# Tuning a nanobody against a PTS EIIB domain

The starting design is a nanobody that lays its CDR loops and part of its framework across a largely helical surface of a PTS EIIB type-3 domain-containing protein from the Terrabacteria group. Every structure and outcome here is a prediction, with no binding measurements behind it.

Target sequence: MNILLVCAAGLSTSLLVNKMKASLTEEQKGWRIEAHPIAETADFINDFDVILLGPQVGHKLNAVKKDFESYNKPIAVINPVDYGMGRGKEVVEFAAKLYREQ

Starting nanobody: QVQLVESGGGSVQAGGSLRLSCAASGKGIRVIRFGWFRQAPGKEREGVAALFLDEGIRYYADSVKGRFTVSLDNAKNTVYLQMNSLKPEDTALYYCAAEVIDEGTTDPENSTDYWGQGTQVTVSA

In silico complex, binder last:
């Protein structure tokens, strides 16, 4: 499963991606996790299964869902406290739940 | 080693206020994040507020935004949670958490998470 984070660039995002990668289990080996600017979503969405918005761009959720609805991929906002605390494992579990429940 | 000591819990009527404190102690460490979490009976633990010290950014759960404020006293290495306009739904065991690295490393993968024992907040109707 491949997870795309779309957000503003910043140290918080880079640290969260690293913590998410470090949390992957043996069964999750080979999962890809990348962060890209929200404006580049169209360039990457085909390569990813779940799209997560950082809380700083969370107000754009409805617009992003509308723009990419034809792709039939889950799009959601990362929990602000999980993002702020860098809870990589919990964010991976959130993405996995979204993928299972679509 | 790091210890987190919470205080300030108690009982209050709806509409009231409480202030929680969490003091972090330890030598040769740097706290990079503080967080407040809560767990009500029968529910999963949820994040309430976070403070990322390197950027000075505060994060709040939607359910508490505008009512709760996280703040830091850097000199005392103590984080606070000011809880205003409390509702019965805020009743929970509140936990402080901190992410800590040793002063001799900059690698965030070498960080350690510490948790307090929790302090009870009860809001009556």
């Amino acid at each position: 499963m491949n997870i795309l984070l779309v957000c503003a660039a910043g140290l918080s995002t880079s640290l969260l991606v690293n913590k998410m990668k470090a949390s992957l289990t043996e069964e999750q080996k080979g999962w890809r996790i990348e962060a890209h600017p929200i404006a580049e979503t169209a360039d990457f969405i085909n390569d990813f299964d779940v799209i997560l918005l950082g809380p700083q761009v969370g107000h754009k959720l409805n617009a992003v869902k509308k723009d990419f609805e034809s792709y039939n991929k889950p799009i959601a906002v990362i929990n602000p406290v999980d993002y702020g605390m860098g809870r990589g494992k919990e964010v991976v579990e959130f993405a996995a739940k979204l993928y299972r429940e679509q | 080693q790091v210890q987190l000591v919470e205080s300030g819990g108690g009982s209050v009527q709806a509409g009231g206020s409480l202030r929680l404190s969490c003091a972090a102690s330890g030598k040769g460490i740097r706290v990079i994040r503080f967080g407040w979490f809560r767990q009500a009976p029968g529910k999963e633990r949820e994040g309430v507020a976070a403070l990322f010290l390197d950027e000075g950014i505060r994060y709040y759960a939607d359910s508490v935004k505008g009512r709760f404020t996280v703040s830091l006293d850097n000199a005392k290495n103590t984080v606070y949670l000011q809880m205003n306009s409390l509702k019965p739904e805020d009743t929970a065991l509140y936990y402080c958490a901190a992410e800590v690295i040793d002063e001799g490393t900059t690698d965030p993968e070498n960080s350690t998470d510490y948790w307090g024992q929790g302090t009870q907040v009860t809001v009556s109707a």

Numbering runs sequentially along each chain, without an antibody scheme. In CDR1, R33 hydrogen-bonds to the backbone of target G84 and packs against M85. In CDR2, F52 and E55 meet the target around L11 and S12, A50 touches G84 and M85, and Y59 lies across P55, P80, Y83 and G84. From CDR3, E99 and S111 reach target K19, while P108 rests on L15. Framework F37 covers target V81, M85 and R87.

Each step makes substitutions in the nanobody and is compared with the parent sequence, the best design up to that point.

## R33N

What does asparagine do in place of this CDR1 arginine? R33N sends computed binding sharply down, and no reliable pose emerges. The arginine sits near the like charge of target K19, but it also holds G84 and M85. It may balance the nanobody's own E99 too, in which case removing it leaves that acid short of a partner.

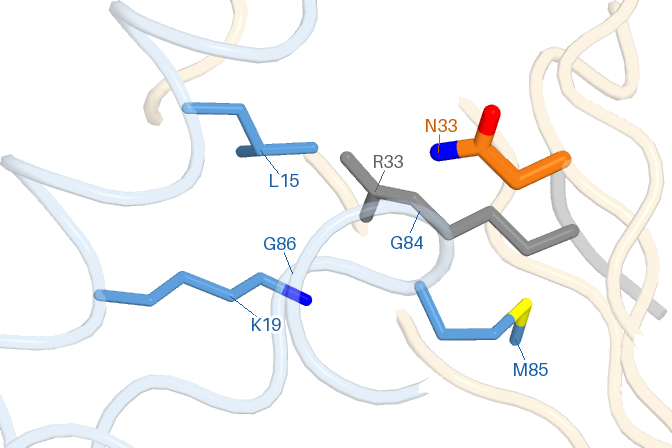
R33N near target K19, G84 and M85, with the old side chain gray, the new one orange and target residues blue. Here and below, any dashes link polar atoms that lie close in one sampled model; the text counts only contacts that most of the models share.

## E99M and P108D

How does CDR3 respond when its acid moves? With E99M and P108D, predicted binding is reduced. M99 trades the salt bridge to target K19 for packing on L15 and M85, while D108 hardly reaches the L15 that proline covered. A carboxylate is probably a poor neighbor for leucine, though either substitution could be responsible.

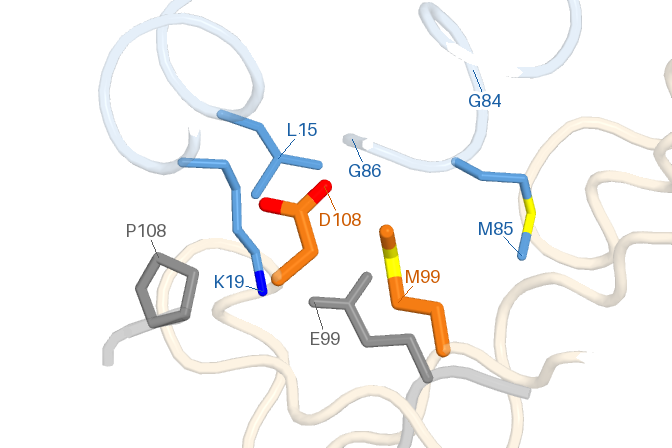
E99M and P108D beside target L15, K19 and M85.

## P108I

And isoleucine at 108? The predicted effect of P108I is positive, giving a new parent sequence. Isoleucine keeps the contact with target L15, and R33 gains a hydrogen bond to the M85 backbone. A branched hydrocarbon plausibly fits against leucine better than the compact proline ring.

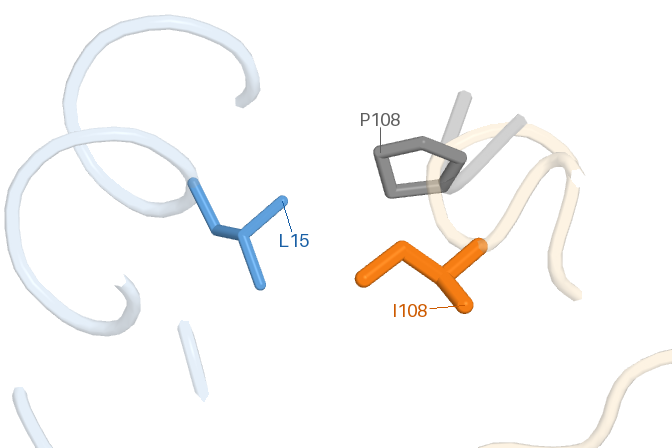
P108I next to target L15.

## E55D and I101L

Do two conservative swaps register? E55D with I101L leaves predicted binding essentially unchanged, so the parent sequence stays. E55 hydrogen-bonds to target S12 and the backbone of L11 and S12, whereas the shorter aspartate only grazes S12. Residue 101 has no steady target contact either way. The contacts do not explain why the loss costs so little.

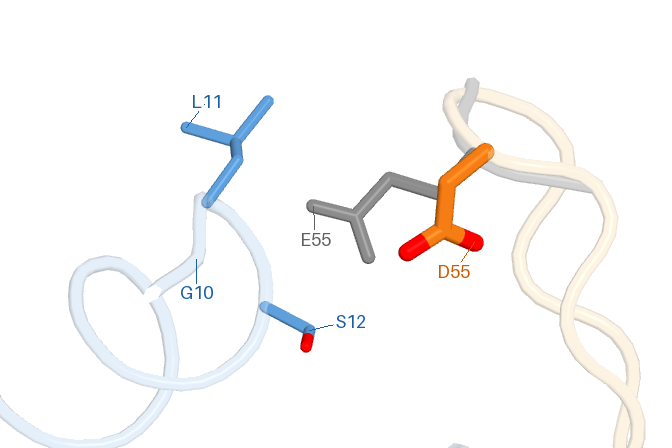
E55D beside target G10, L11 and S12.

## L53P and E55D

What if the aspartate comes with a proline? Computed binding falls steeply for L53P with E55D, and the complex cannot be placed with confidence. L53 has no steady hold on the target, but proline restricts the backbone and may distort CDR2. Since E55D was tolerated in the previous step, proline is the likelier cause.

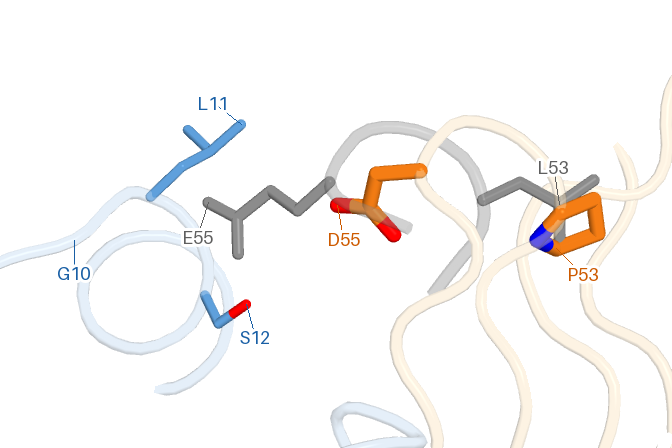
L53P and E55D near target G10, L11 and S12.

## S111Q

How does a longer polar side chain fare at 111? S111Q has a negative predicted effect. Both serine in the parent sequence and the new glutamine only brush target K19, and R33 loses its bond to the M85 backbone. The extra length may disturb CDR3 without finding a partner.

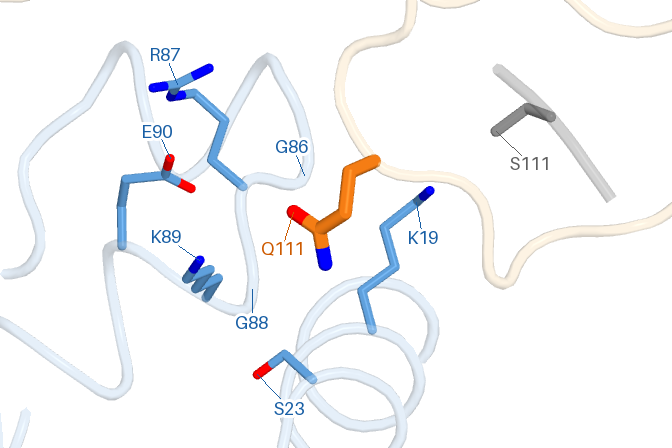
S111Q near target K19 and R87, with the old binder laid onto the new pose.

## F52H and E99Y

What comes of introducing two polar rings? F52H with E99Y greatly reduces predicted binding. Phenylalanine packs against target L11, S12 and L15, but histidine scarcely touches S12. Y99 reaches M85 at the expense of the K19 salt bridge, and R33's bond to the M85 backbone goes too. The damage cannot be assigned to one substitution.

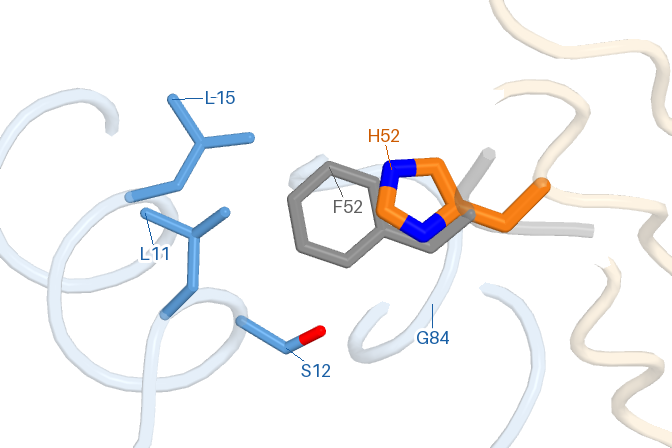
F52H among target L11, S12, L15 and G84.

## R33N and E99N

What happens when both charges become amides? Computed binding goes up with R33N and E99N, and both are carried forward. N33 retains the G84 backbone bond and M85 packing on the target, while N99 trades its predecessor's K19 salt bridge for a bond to the M85 backbone. D54 and I108 now touch target L11, and the S111 backbone bonds to K19.

R33N alone fared very badly, although that was before P108I. The likely lesson is that 33 and 99 are coupled: neutralizing both avoids stranding either charge and removes the repulsion from target K19.

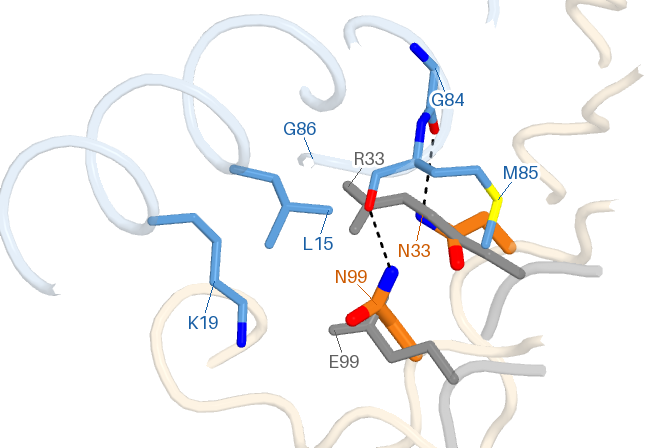
R33N and E99N near target K19, G84 and M85.

## Y59D and N99Y

Can one tyrosine be traded for another elsewhere? For Y59D with N99Y, the predicted effect is strongly negative, with no dependable pose. Y59 covers target P55, P80, Y83 and G84 and now bonds to S12, a reach aspartate cannot match. Tyrosine at 99 may also be too bulky to preserve the M85 backbone bond.

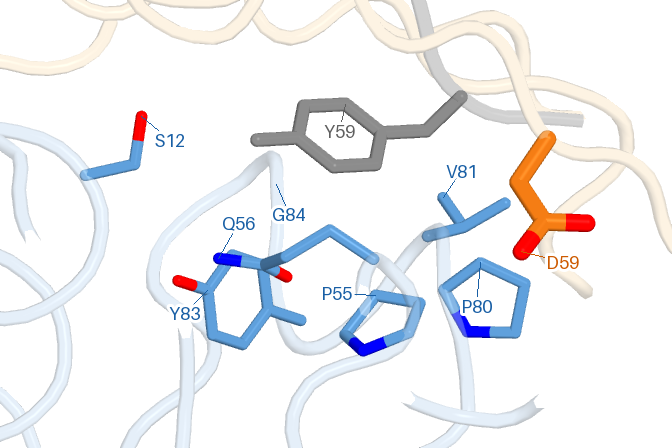
Y59D by target S12, P55, P80, Y83 and G84.

## F52L and E55D

What do smaller side chains do in CDR2? Predicted binding holds about level with F52L and E55D, which are not kept. L52 packs on target G84 instead of L11, S12 and L15, and D55 makes no steady contact. Y59 switches its hydrogen bond from target S12 to Q56. That rearrangement may compensate, but the contacts alone would suggest a loss.

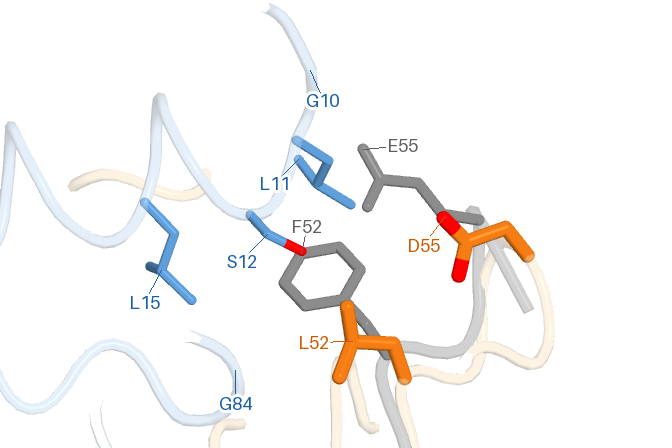
F52L and E55D near target L11, S12, L15 and G84.

## Y59N

How does asparagine compare with tyrosine at 59? Computed binding goes down with Y59N. Of the tyrosine's target partners, only P80 remains, and new contacts from A50 to V81 and I108 to S14 do not make up the difference. This single substitution suggests that the broad ring matters.

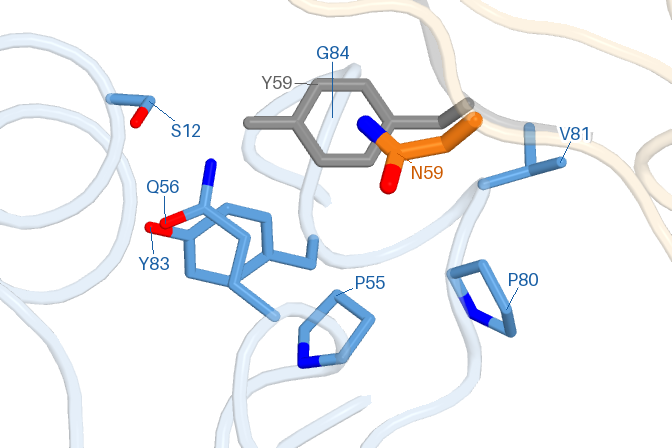
Y59N facing target P55, P80, Y83 and G84.

## N33I and F52L

What about aliphatic residues at 33 and 52? Predicted binding is much reduced by N33I with F52L. I33 still packs on target M85 but cannot hydrogen-bond to G84. L52 again shifts to G84, and E55 loses its bonds to the L11 and S12 backbone. F52L was tolerated alongside E55D, so suspicion falls on isoleucine or the combination.

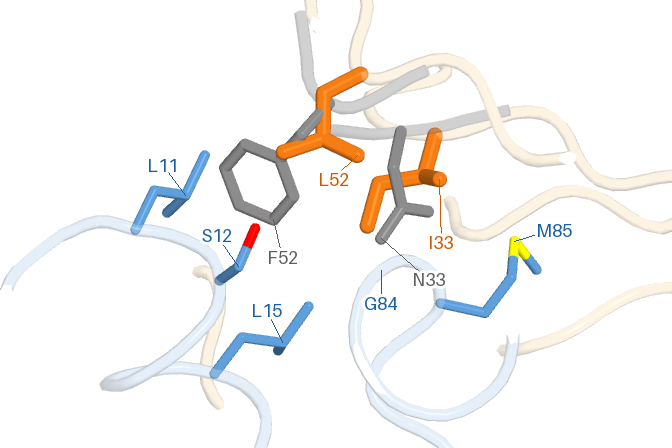
N33I and F52L around target L11, L15, G84 and M85.

## E55L and Y59V

How does a greasier CDR2 behave? E55L with Y59V brings a large drop in computed binding. The nanobody adopts a different pose, with L55 on target P55 and V59 on P80 and V81. Neither side chain can reproduce the old hydrogen bonds around target L11 and S12, which may help set the orientation.

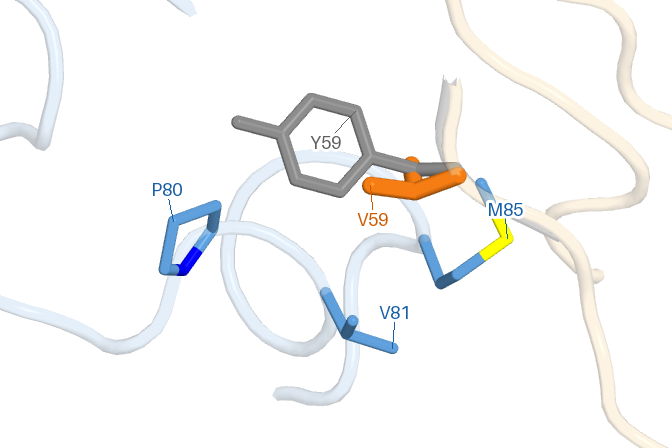
Y59V near target P80, V81 and M85, with the old binder laid onto the new pose.

## G35E and Y59R

What do charges at 35 and 59 bring? The predicted effect of G35E with Y59R is severely negative, and no convincing pose is found. G35 lies just within reach of target M85, where a glutamate may be crowded. Arginine, meanwhile, puts a flexible charge where tyrosine covered a mostly nonpolar patch. Either could be disruptive.

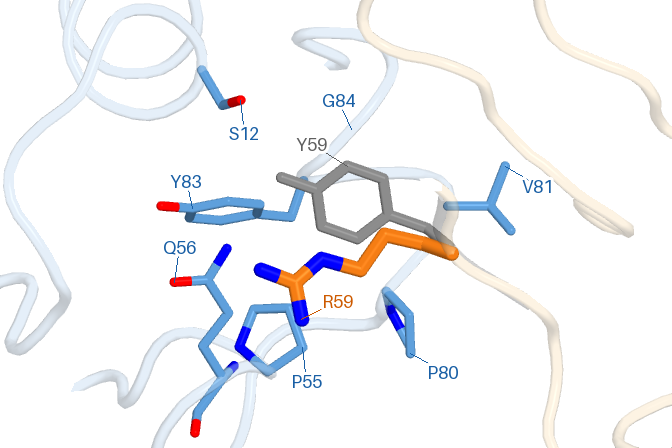
Y59R near target P55, P80 and Y83, with the variant laid onto the earlier design's pose.

## N33I and E109G

How does isoleucine at 33 do with a CDR3 glycine? Computed binding drops a long way with N33I and E109G. I33 packs on target L15, G84 and M85, yet the G84 hydrogen bond is gone, as is N99's bond to M85. Glycine gives up E109's bond to target N18, and W115 leaves R87. Both isoleucine variants hint that packing cannot replace the amide at 33, though neither isolates it.

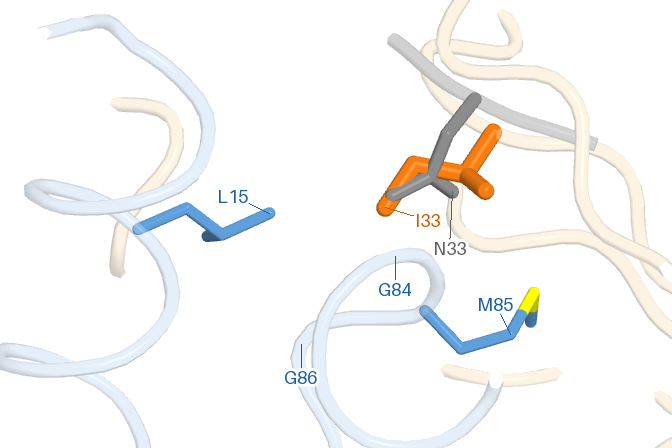
N33I beside target L15, G84 and M85.

## F34Y and F52Y

What do two added hydroxyls change? F34Y with F52Y lowers predicted binding. Residue 34 only skims target M85 in either form. Y52 gains a bond to the target's L11 backbone but no longer packs on L15, and E55 loses its bond to the S12 backbone. The new hydroxyl may compete with existing interactions.

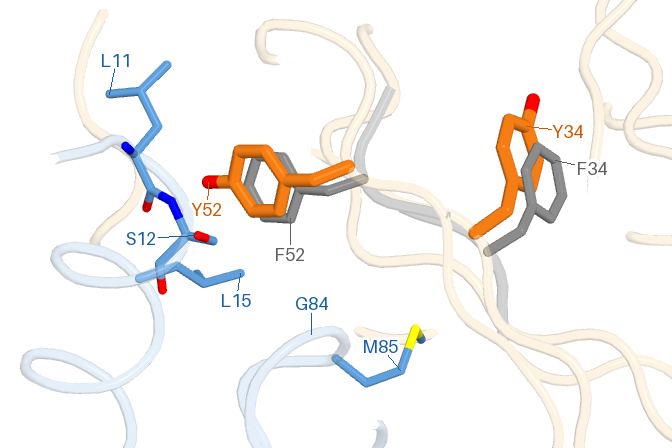
F34Y and F52Y near target L11, S12, L15 and M85.

## N33D and D54E

What follows from an acid at 33 and a longer one at 54? Predicted binding is sharply reduced with N33D and D54E. Residue 54 still packs on target L11. D33 stays against M85 but loses the G84 bond, plausibly because aspartate lacks asparagine's hydrogen-bond donor. F52 also slips off target L15, and E55 loses its S12 backbone bond.

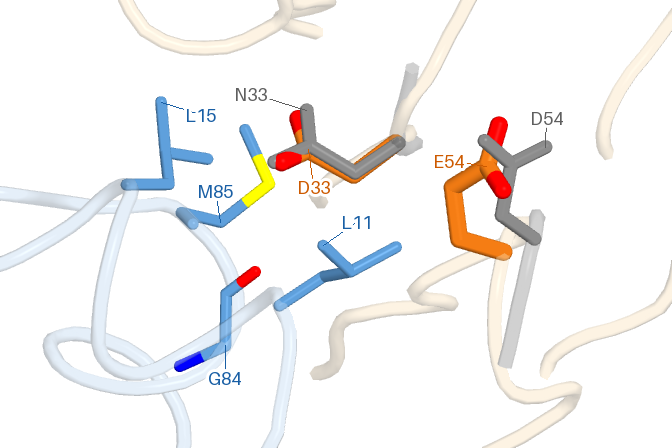
N33D and D54E near target L11, G84 and M85.

## E109S and D113M

What happens when CDR3 sheds two acids? With E109S and D113M, predicted binding is improved, and this becomes the parent sequence. S109 packs on target N18 without the old hydrogen bond, while its backbone bonds to K19. M113 exchanges a salt bridge with target R87 for packing on M85, and W115 also leaves R87. Covering M85 may be worth more than that ion pair, but the two substitutions share the credit.

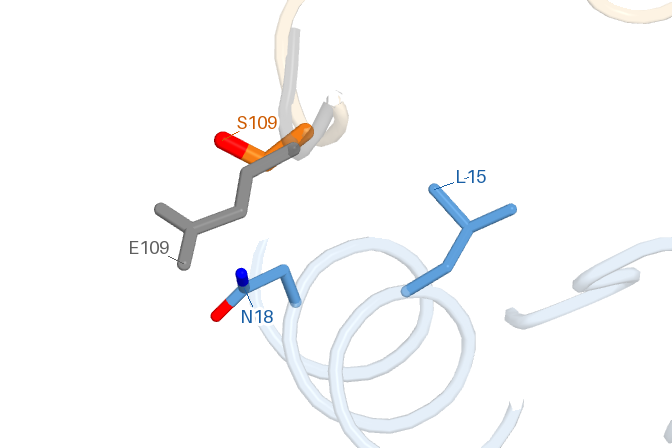
E109S next to target L15 and N18.

## F34Y and S111T

How do an extra hydroxyl and an extra methyl fare? Computed binding goes down for F34Y with S111T. Y34 remains at the fringe of target M85. T111 adds a side-chain bond to K19, but S109 loses its own bond there and E55 comes off target G10. F34Y appears in two weaker variants and may disturb the nanobody's core, though it is never tested alone.

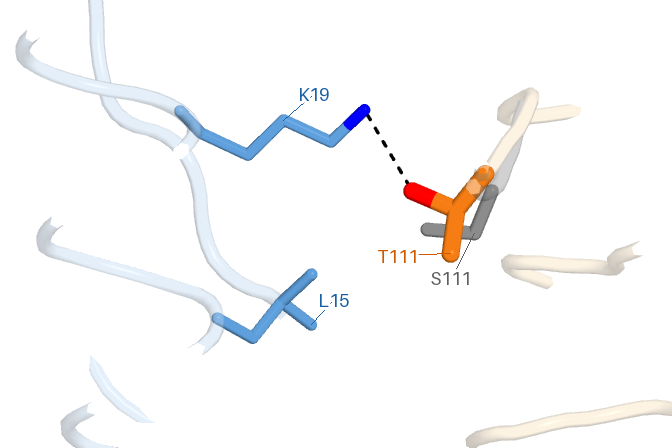
S111T beside target L15 and K19.

## What this target wants

The best design combines R33N, E99N, P108I, E109S and D113M. Its predicted binding is far better than the starting design's, and its interface is modelled with confidence.

Final nanobody: QVQLVESGGGSVQAGGSLRLSCAASGKGIRVINFGWFRQAPGKEREGVAALFLDEGIRYYADSVKGRFTVSLDNAKNTVYLQMNSLKPEDTALYYCAANVIDEGTTDISNSTMYWGQGTQVTVSA

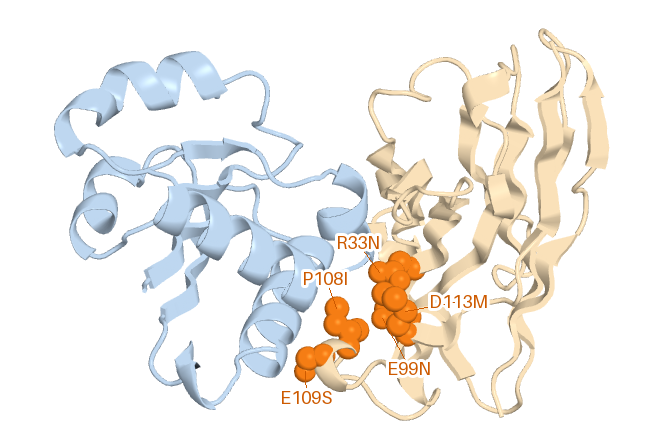
The final complex, with the target pale blue, the binder pale orange and side chains that differ from the start shown as orange spheres.

The predictions favor neutral amides together at nanobody positions 33 and 99, bonding to the backbone of target G84 and M85. Around them, F37, A50 and M113 supply nonpolar packing on M85. Position 108 suits isoleucine against target L11 and L15, and 59 suits tyrosine across P55, P80, Y83 and G84. Small serines at 109 and 111 go with backbone bonds to target K19. F52 and E55 cover the target's L11 and S12 region, although leucine and aspartate are tolerated there as a pair.

The predictions argue against replacing Y59, enlarging residue 111, or changing just one of the charges at 33 and 99. With less certainty, since they come in pairs of substitutions, they also disfavor isoleucine or aspartate at 33, tyrosine at 34 or 99, polar rings at 52, proline at 53 and an acid at 35 or 108. Salt bridges to target K19 and R87 appear dispensable when backbone hydrogen bonds and nonpolar packing take their place.